Side-chain edits in a minibinder against a bacterial DUF5615 domain-containing protein

The target, a bacterial DUF5615 domain-containing protein: MKFMIDRCAGRRLAAWLRNNGHDVLEAHALGPDPGDEALLERAAAEGRVFITLDKDYGELIFLHRVSHSGLIRLPDLTMSERIALVEKLIKDYRSQMELGCVITIQAGRVRTSSPTDYRHQANDNHK

The starting minibinder, 72 residues long: MIKKEEAEKELKKIIEEFAKKSEELKDVFYYALTFVEEKDFKKLLKFVKAFYENNGYEEFYKKVKELIEKVQ

In silico complex, binder last:
């Protein structure tokens, strides 16, 4: 799969993902911080699931409707716990990641959003 | 005045009630639970205020704001 790893999510996670055959872009490698919206838009343009610890990305996606190709918002975990959680998510929630869902952990459980990508079709928004 | 644990319980109830009322916005309401479970009430209020500014739901905003203002 293709990922973008936020600065806060850690280089060891990025390395683990690469060692497991995933295409990973680390946000820090893009140079000076272009801002959260620009990172999400870059990830969307390249079809990358964005991995972060920062809750503020949910505001960009849900309230400001910034384009994205999926988000995984991780709780604050040790690096080994973080890697184990991401491994589980890729195994059990791959389809939701491919649909561009927002994935969070709430009360120790995985929650996924409904797919909301209007780009797939110029469909009806009857109301 | 109320304690954070009591506020957390009541905030979850409010969020779940409003999420049930709107299929279109349910995921947005449920995302707010992330702030509640981490007891990040300052960021929760910021998120809910932005939600009100973009989608309305004044009752939701007022209930959340009033509850957070009671936390010790």
């Amino acid at each position: 799969m293709k990922f973008m790893i936020d600065r806060c999510a850690g280089r060891r996670l990025a390395a683990w993902l690469r060692n497991n055959g995933h295409d990973v872009l680390e946000a820090h490698a893009l140079g000076p911080d272009p801002g959260d919206e620009a990172l999400l838009e870059r990830a969307a343009a390249e079809g990358r699931v964005f991995i972060t610890l920062d809750k503020d990305y949910g505001e960009l996606i849900f309230l400001h409707r910034v384009s994205h190709s999926g988000l995984i918002r991780l709780p604050d975990l040790t690096m080994s716990e973080r890697i184990a959680l991401v491994e589980k998510l890729i195994k059990d929630y791959r389809s939701q990641m491919e649909l561009g869902c927002v994935i969070t952990i709430q009360a120790g459980r995985v929650r996924t959003s409904s797919p909301t990508d209007y780009r797939h079709q110029a469909n009806d928004n009857h109301k | 005045m109320i304690k954070k644990e009591e506020a957390e319980k009541e905030l979850k109830k409010i969020i779940e009630e409003f999420a049930k009322k709107s299929e279109e916005l349910k995921d947005v309401f449920y995302y707010a639970l992330t702030f509640v479970e981490e007891k990040d009430f300052k960021k929760l209020l910021k998120f809910v205020k932005a939600f009100y500014e973009n989608n309305g739901y004044e009752e939701f905003y007022k209930k959340v704001k009033e509850l957070i203002e009671k936390v010790q």

The site combined a helical stretch of the target, carrying charged K55, D56 and E59 and hydrophobic F62 and L63, with strand and loop residues including R73, T104, Q106 and S114. In the starting model, the binder's second helix lay across both parts, from D27 to E38, while its third helix met the target's helical stretch. Nothing was measured in the lab: all structures and effects on binding here were computed.

1. After E24F, the binder showed a predicted loss in affinity relative to the starting design, the first incumbent. Binder E24, in helix 2, had no lasting contact with the target. The phenylalanine reached target H120, but binder D27 lost its contact with target F62 and its hydrogen bond to the S114 backbone, and binder T34 came away from target R73. The new peripheral contact apparently cost more than it brought, and the edit was dropped.

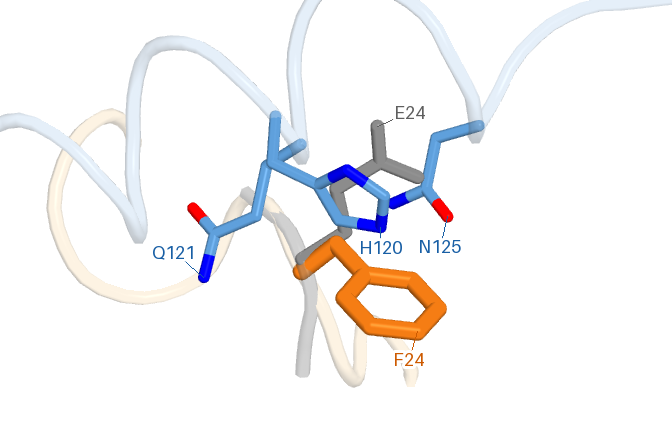
E24F near target H120, Q121 and N125, with the old binder laid onto the new pose, the old side chain in gray, the new one in orange and target residues in blue. The close-ups each come from a single predicted structure, whose polar contacts are dashed; a bond that most other predictions lack is treated as absent in the text.

2. In the F47L+N54D variant, the modelled hold on the target was far weaker than the incumbent's. Both positions were in helix 3, where F47 had rested against target E59 and L63 and N54 had grazed target L63 and H64. The variant could not be placed reliably, so there were no new contacts to read. A smaller side chain at 47 or a charge beside the target's leucine could each have hurt. Neither edit was kept.

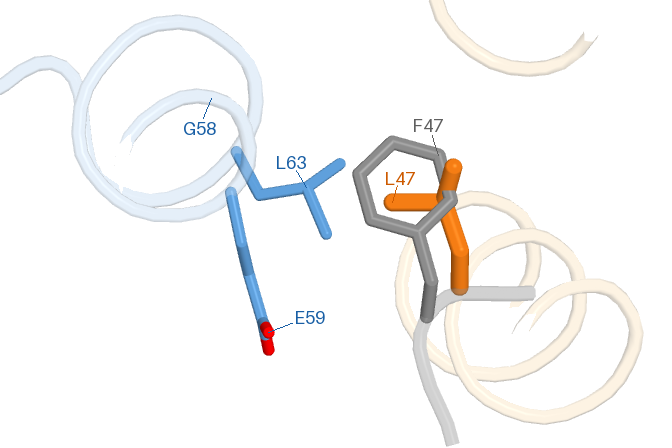
F47L with target G58, E59 and L63.

3. Versus the incumbent, T34V was predicted to be the stronger binder. In helix 2, the threonine had leaned on target K55 and R73 and hydrogen-bonded to Q106. Valine gave up that bond, kept the other contacts and added target T104. The two side chains are nearly the same shape, with a methyl replacing the hydroxyl, so this spot seemed to value nonpolar packing above the hydrogen bond. T34V became the incumbent.

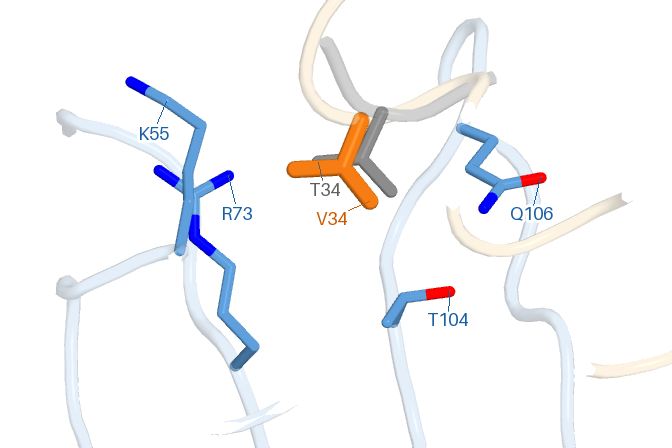
T34V among target K55, R73, T104 and Q106.

4. With E66K in place, the binder was expected to bind about as well as the incumbent. Position 66 sat in helix 4, and neither glutamate nor lysine engaged the target consistently, which probably explained why even a charge reversal went unnoticed. E66 stayed.

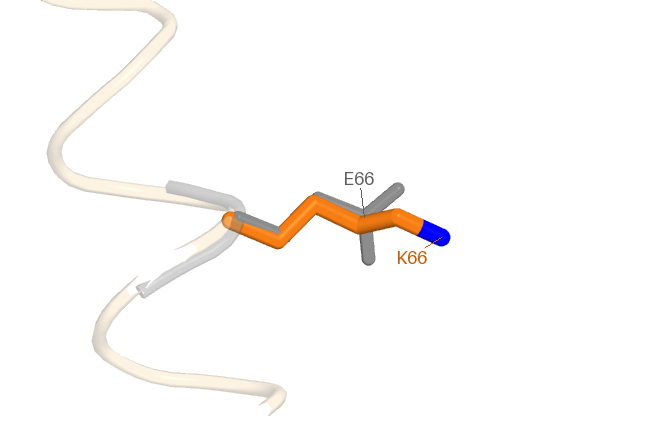
E66K, with no target residue close enough to be drawn.

5. Applied to the incumbent, Y30S+V34D was predicted to be severely detrimental to binding. In helix 2, Y30 had lain against target R111 and made a backbone hydrogen bond to Q106, while V34 had fitted against target K55, R73 and T104. No dependable complex emerged. Serine removed a broad ring, and aspartate put a charge where it may have been costly to bury, despite the basic neighbors. The two effects could not be separated, and both edits were discarded.

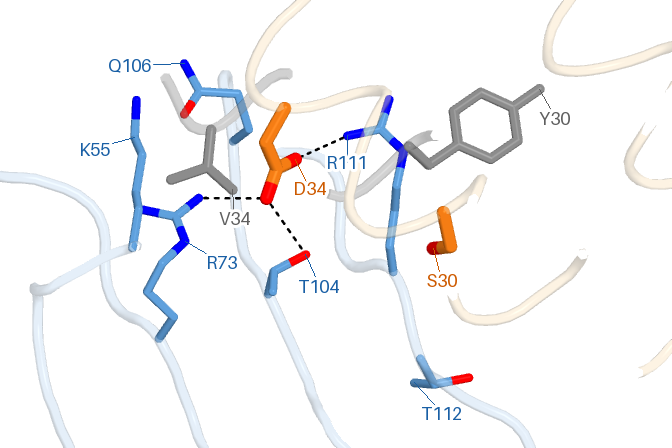
Y30S+V34D with target K55, R73, T104, Q106, R111 and T112.

6. After F35A, computed affinity fell far below the incumbent's. F35, in helix 2, had touched only target K55, yet the alanine variant had no convincing binding mode. An aromatic ring can cover the long hydrocarbon stem of a lysine, and a methyl group was presumably too small for that job. F35 was retained.

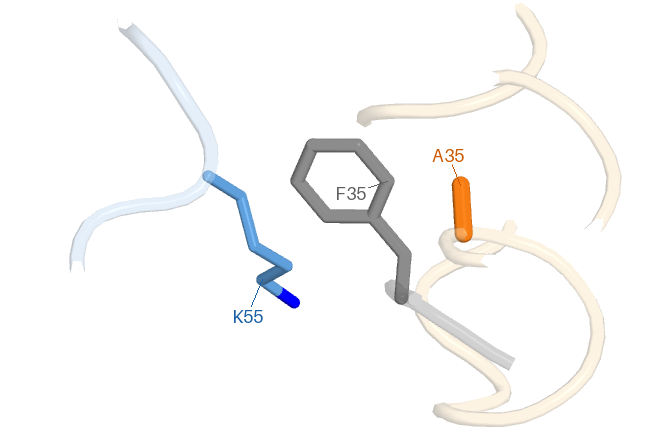
F35A beside target K55.

7. In the D27Y variant, the predicted hold on the target was much weaker than the incumbent's. D27, in helix 2, had nestled against target F62 and S113 and hydrogen-bonded to both the backbone and side chain of S114. Tyrosine touched target S113 and D117 but lost F62 and those bonds, and an added contact between binder K43 and target D56 did not compensate. A short carboxylate likely fitted this target loop in a way the bulky ring could not. The edit was dropped.

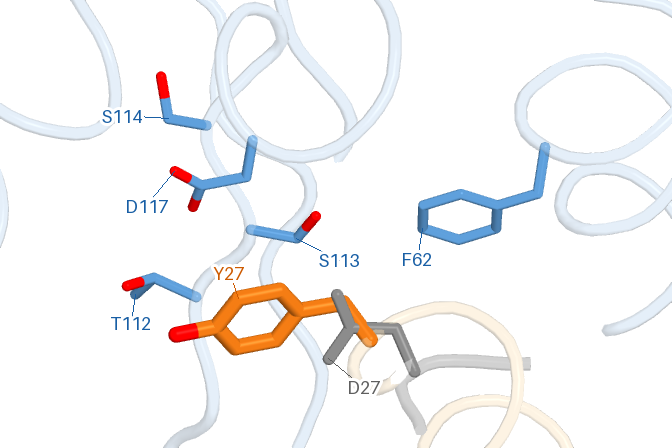
D27Y with target F62, T112, S113, S114 and D117.

8. Versus the incumbent, F35D+N54I was modelled as by far the weaker binder. F35 had covered target K55 and N54 had just brushed target L63, but the variant's position on the target was too uncertain to interpret. Given F35A, losing the ring was a reasonable suspect, even with an acid offered to the lysine. This pair alone could not show what N54I contributed, and the incumbent stood.

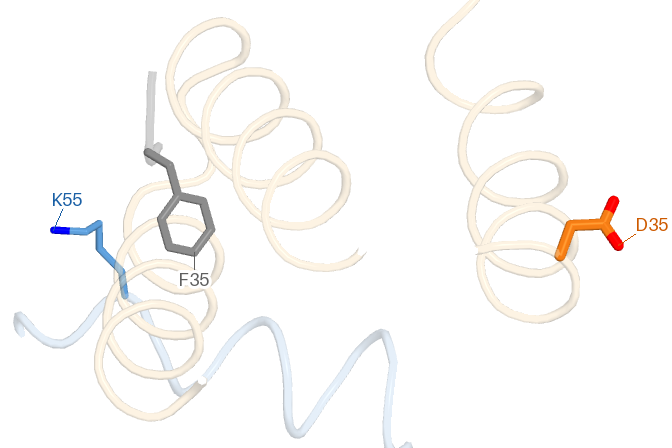
F35D beside target K55, with the variant laid onto the earlier design's pose.

9. With D27L in place, the binder was expected to bind far worse than the incumbent. Leucine is closer to aspartate in shape than tyrosine is, but its side chain cannot accept hydrogen bonds from target S114, and no trustworthy docking was found. Together with D27Y, this suggested that the position needed its polar chemistry as well as a compact shape. D27 stayed.

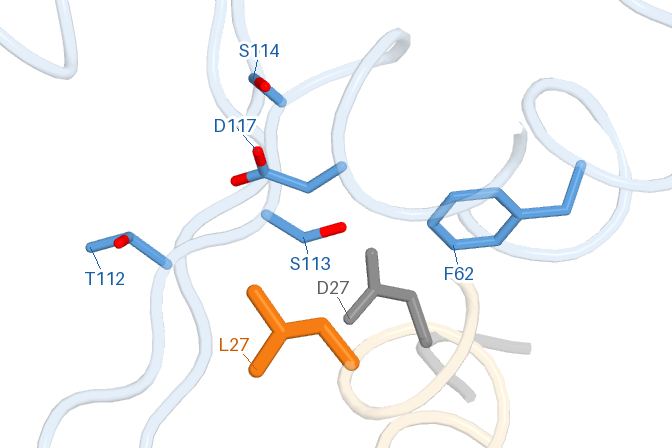
D27L with target F62, T112, S113, S114 and D117.

10. Applied to the incumbent, V34G was predicted to be very damaging to binding. Glycine left nothing to fill the space against target K55, R73 and T104, and the binder no longer settled into a clear position. Glycine also tends to destabilize helices, so lost packing and a looser helix 2 were both plausible causes. V34 was retained.

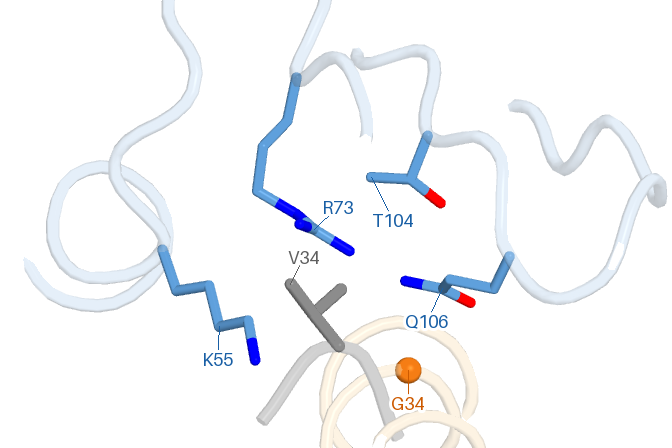
V34G among target K55, R73, T104 and Q106.

11. After N54I alone, the binder showed a predicted gain in affinity over the incumbent. Where asparagine had only skimmed target L63, isoleucine sat firmly against it, joining binder F47 and F51 around that leucine. Extending the hydrophobic face of helix 3 was the likely benefit. The result also pointed to F35D as the trouble in trial 8, where a useful edit had been masked by its partner. The incumbent now carried T34V+N54I.

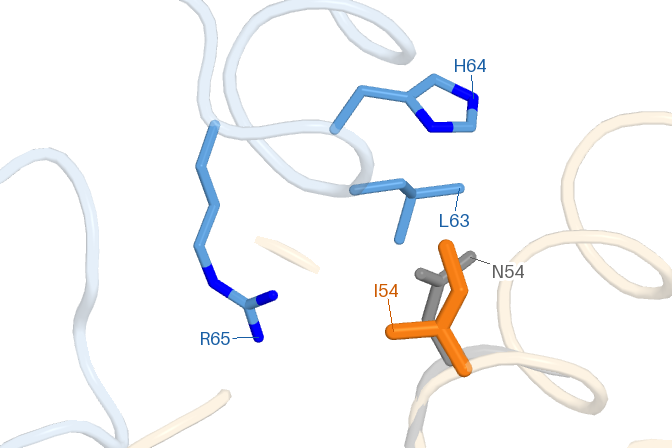
N54I near target L63, H64 and R65, with the old binder laid onto the new pose.

12. In the E38K+F47Y variant, the computed hold on the target was far weaker than the incumbent's. E38, in helix 2, had formed salt bridges with target K55 and R73, whereas lysine made only a glancing contact with target D76. Y47 kept the phenylalanine's partners, target E59 and L63. Elsewhere, binder V28 gained target L63, but binder K43 lost its bridge to target D56 and ended up near the like-charged K55. The binder's D40 also lost its packing against target K55, and its D27 a hydrogen bond to target S114. Charge reversal looked the likelier cause, though neither edit was tested alone. Both were dropped.

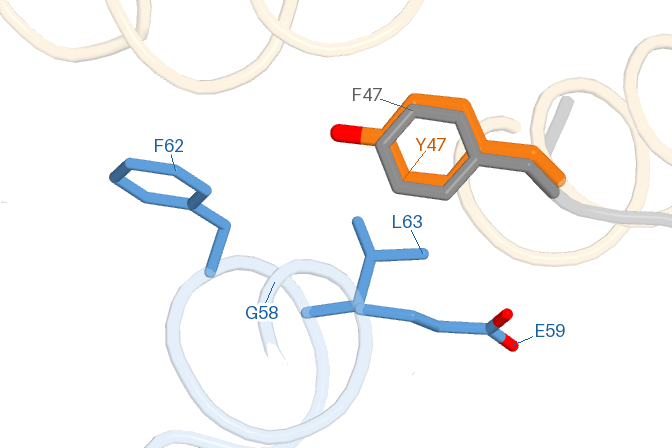
F47Y with target G58, E59, F62 and L63.

13. Versus the incumbent, E24D+E37K was predicted to be the weaker binder. Position 24 had no regular partner with either acid. E37, further along helix 2, had lain against target Q106 and hydrogen-bonded to the A107 backbone. Lysine touched A107 without that bond, and the backbone hydrogen bond between binder Y30 and target Q106 also disappeared. The contacts implicated E37K without isolating it, and neither edit was kept.

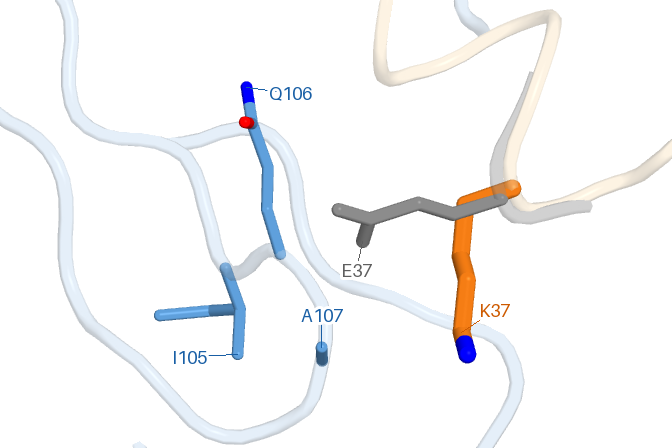
E37K with target I105, Q106 and A107.

14. With F35Y in place, the binder was expected to bind about the same as the incumbent. Tyrosine preserved the contact with target K55 and added a hydrogen bond to its backbone. Set beside the alanine and aspartate variants, this suggested that the ring was what mattered, while the new bond perhaps only repaid the cost of stripping water from the hydroxyl. The incumbent kept F35.

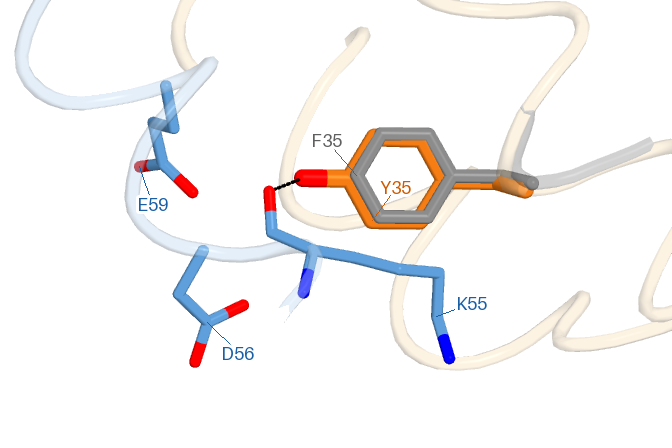
F35Y with target K55, D56 and E59.

15. Applied to the incumbent, F47G was predicted to be highly detrimental to binding. The ring that had spanned target E59 and L63 was gone, and no reliable arrangement of the two proteins remained. Glycine may have loosened helix 3, but the earlier pair containing helix-friendly leucine had also fared badly, consistent with a need for a large side chain here. F47 stayed.

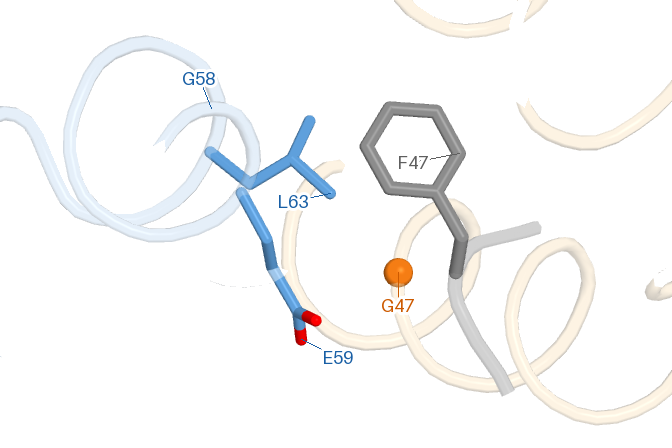
F47G with target G58, E59 and L63.

16. After E24L+F51I, the binder showed a modelled loss in affinity relative to the incumbent. In helix 3, isoleucine met target L63 as F51 had. L24, unlike the glutamate, brushed target D117, Y118, H120 and N123. Although binder K43 gained packing against target D56, binder D27 lost its hydrogen bonds to target S114 and sat near the like-charged D117. As with E24F, a hydrophobic residue at 24 may have disturbed D27, but a cost from F51I could not be excluded. Both edits were discarded.

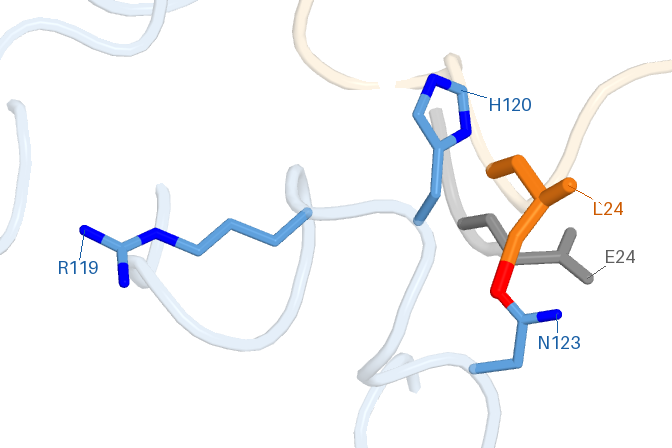
E24L near target R119, H120 and N123.

17. In the A50E variant, the predicted hold on the target was essentially unchanged from the incumbent's. A50, in helix 3, had scarcely reached target E59 and L63. Glutamate hydrogen-bonded to target H64 but also brought its negative charge close to E59. Attraction and repulsion plausibly cancelled, and A50 was retained.

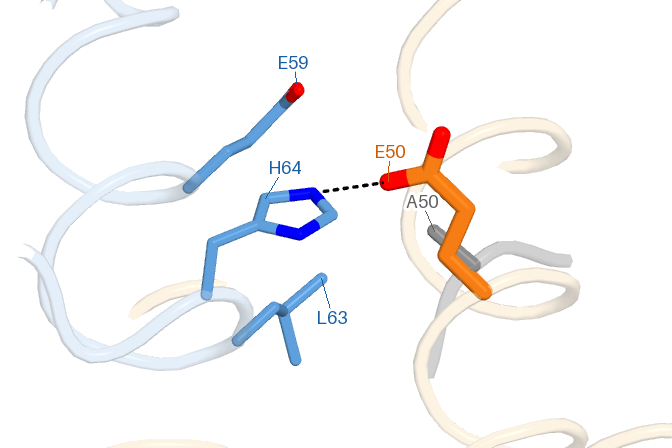
A50E with target E59, L63 and H64.

18. Versus the incumbent, V28T+K46R was computed to be the stronger binder. In helix 2, threonine kept valine's contact with target F62 and added L63. In helix 3, K46 had formed a salt bridge with target E59, and arginine, with its broader charged group, bridged both D56 and E59. Either change could have supplied the gain, so the credit belonged to the pair. Both entered the incumbent.

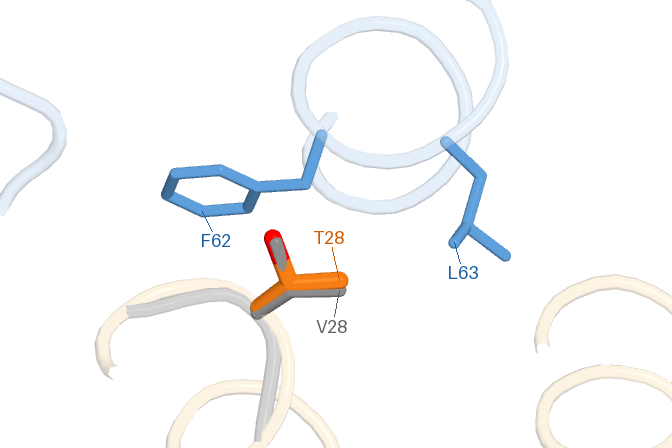
V28T with target F62 and L63.

19. With D27S+E37D in place, the binder was expected to bind far worse than the incumbent. Both helix 2 side chains became shorter. S27 lost the aspartate's grip on target F62, S113 and S114 and only grazed D117 and Y118. D37 lost the hydrogen bond to the target's A107 backbone and hardly reached K55 and Q106. The binder shifted, and its T28 left target L63. Staying polar was apparently not enough without the reach, although the blame could not be divided. Neither edit was kept.

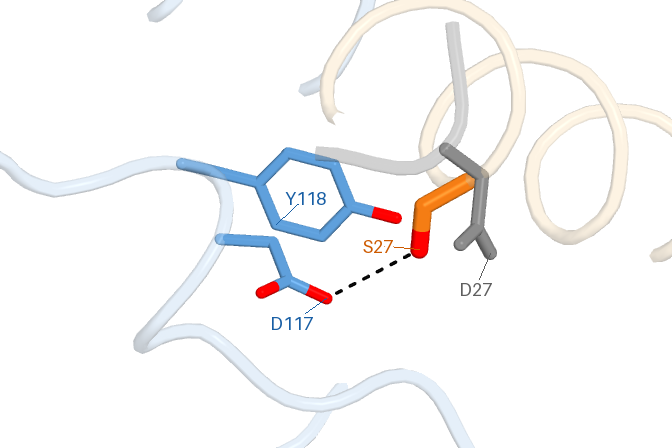
D27S near target D117 and Y118, with the old binder laid onto the new pose.

The best design overall carried V28T+T34V+K46R+N54I. Its interface was modelled with confidence, and it was predicted to bind far better than the starting design.

Its sequence: MIKKEEAEKELKKIIEEFAKKSEELKDTFYYALVFVEEKDFKKLLRFVKAFYEINGYEEFYKKVKELIEKVQ

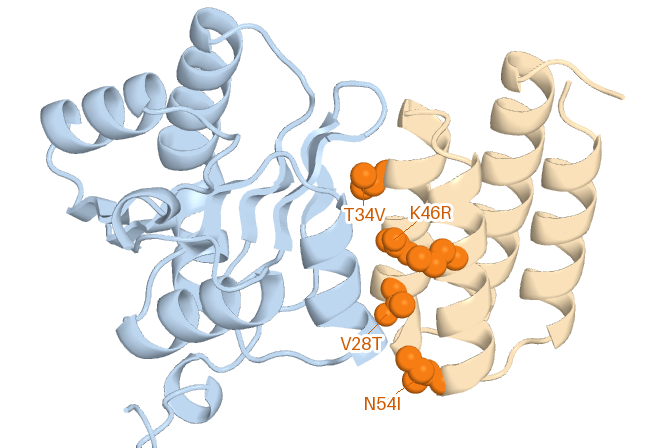
The whole final complex, with the target in pale blue, the binder in pale orange and the side chains that differ from the start as orange spheres.

On binder helix 2, the predictions favored a nonpolar middle flanked by acids. That meant valine at 34 against target K55, R73 and T104, and an aromatic ring at 35, phenylalanine or tyrosine, over K55. Around them, binder D27 hydrogen-bonded to target S114, binder E37 to the target's A107 backbone, and binder E38 paired with target K55 and R73. Binder Y30 and Y31 supplied further contact, though Y31 was never edited and positions 30, 37 and 38 were changed only in pairs.

On helix 3, they favored large hydrophobic side chains at 47, 51 and 54 around target L63, with basic residues facing target D56 and E59. Binder R46 was favored together with T28 on helix 2. They argued against replacing binder D27, stripping the side chains from 34, 35 or 47, and, less directly, putting acids at 34 or 35 or lysines at 37 or 38. Variants with a hydrophobic residue at binder position 24 were also disfavored, their new contacts at the edge coinciding with lost hydrogen bonds to target S114.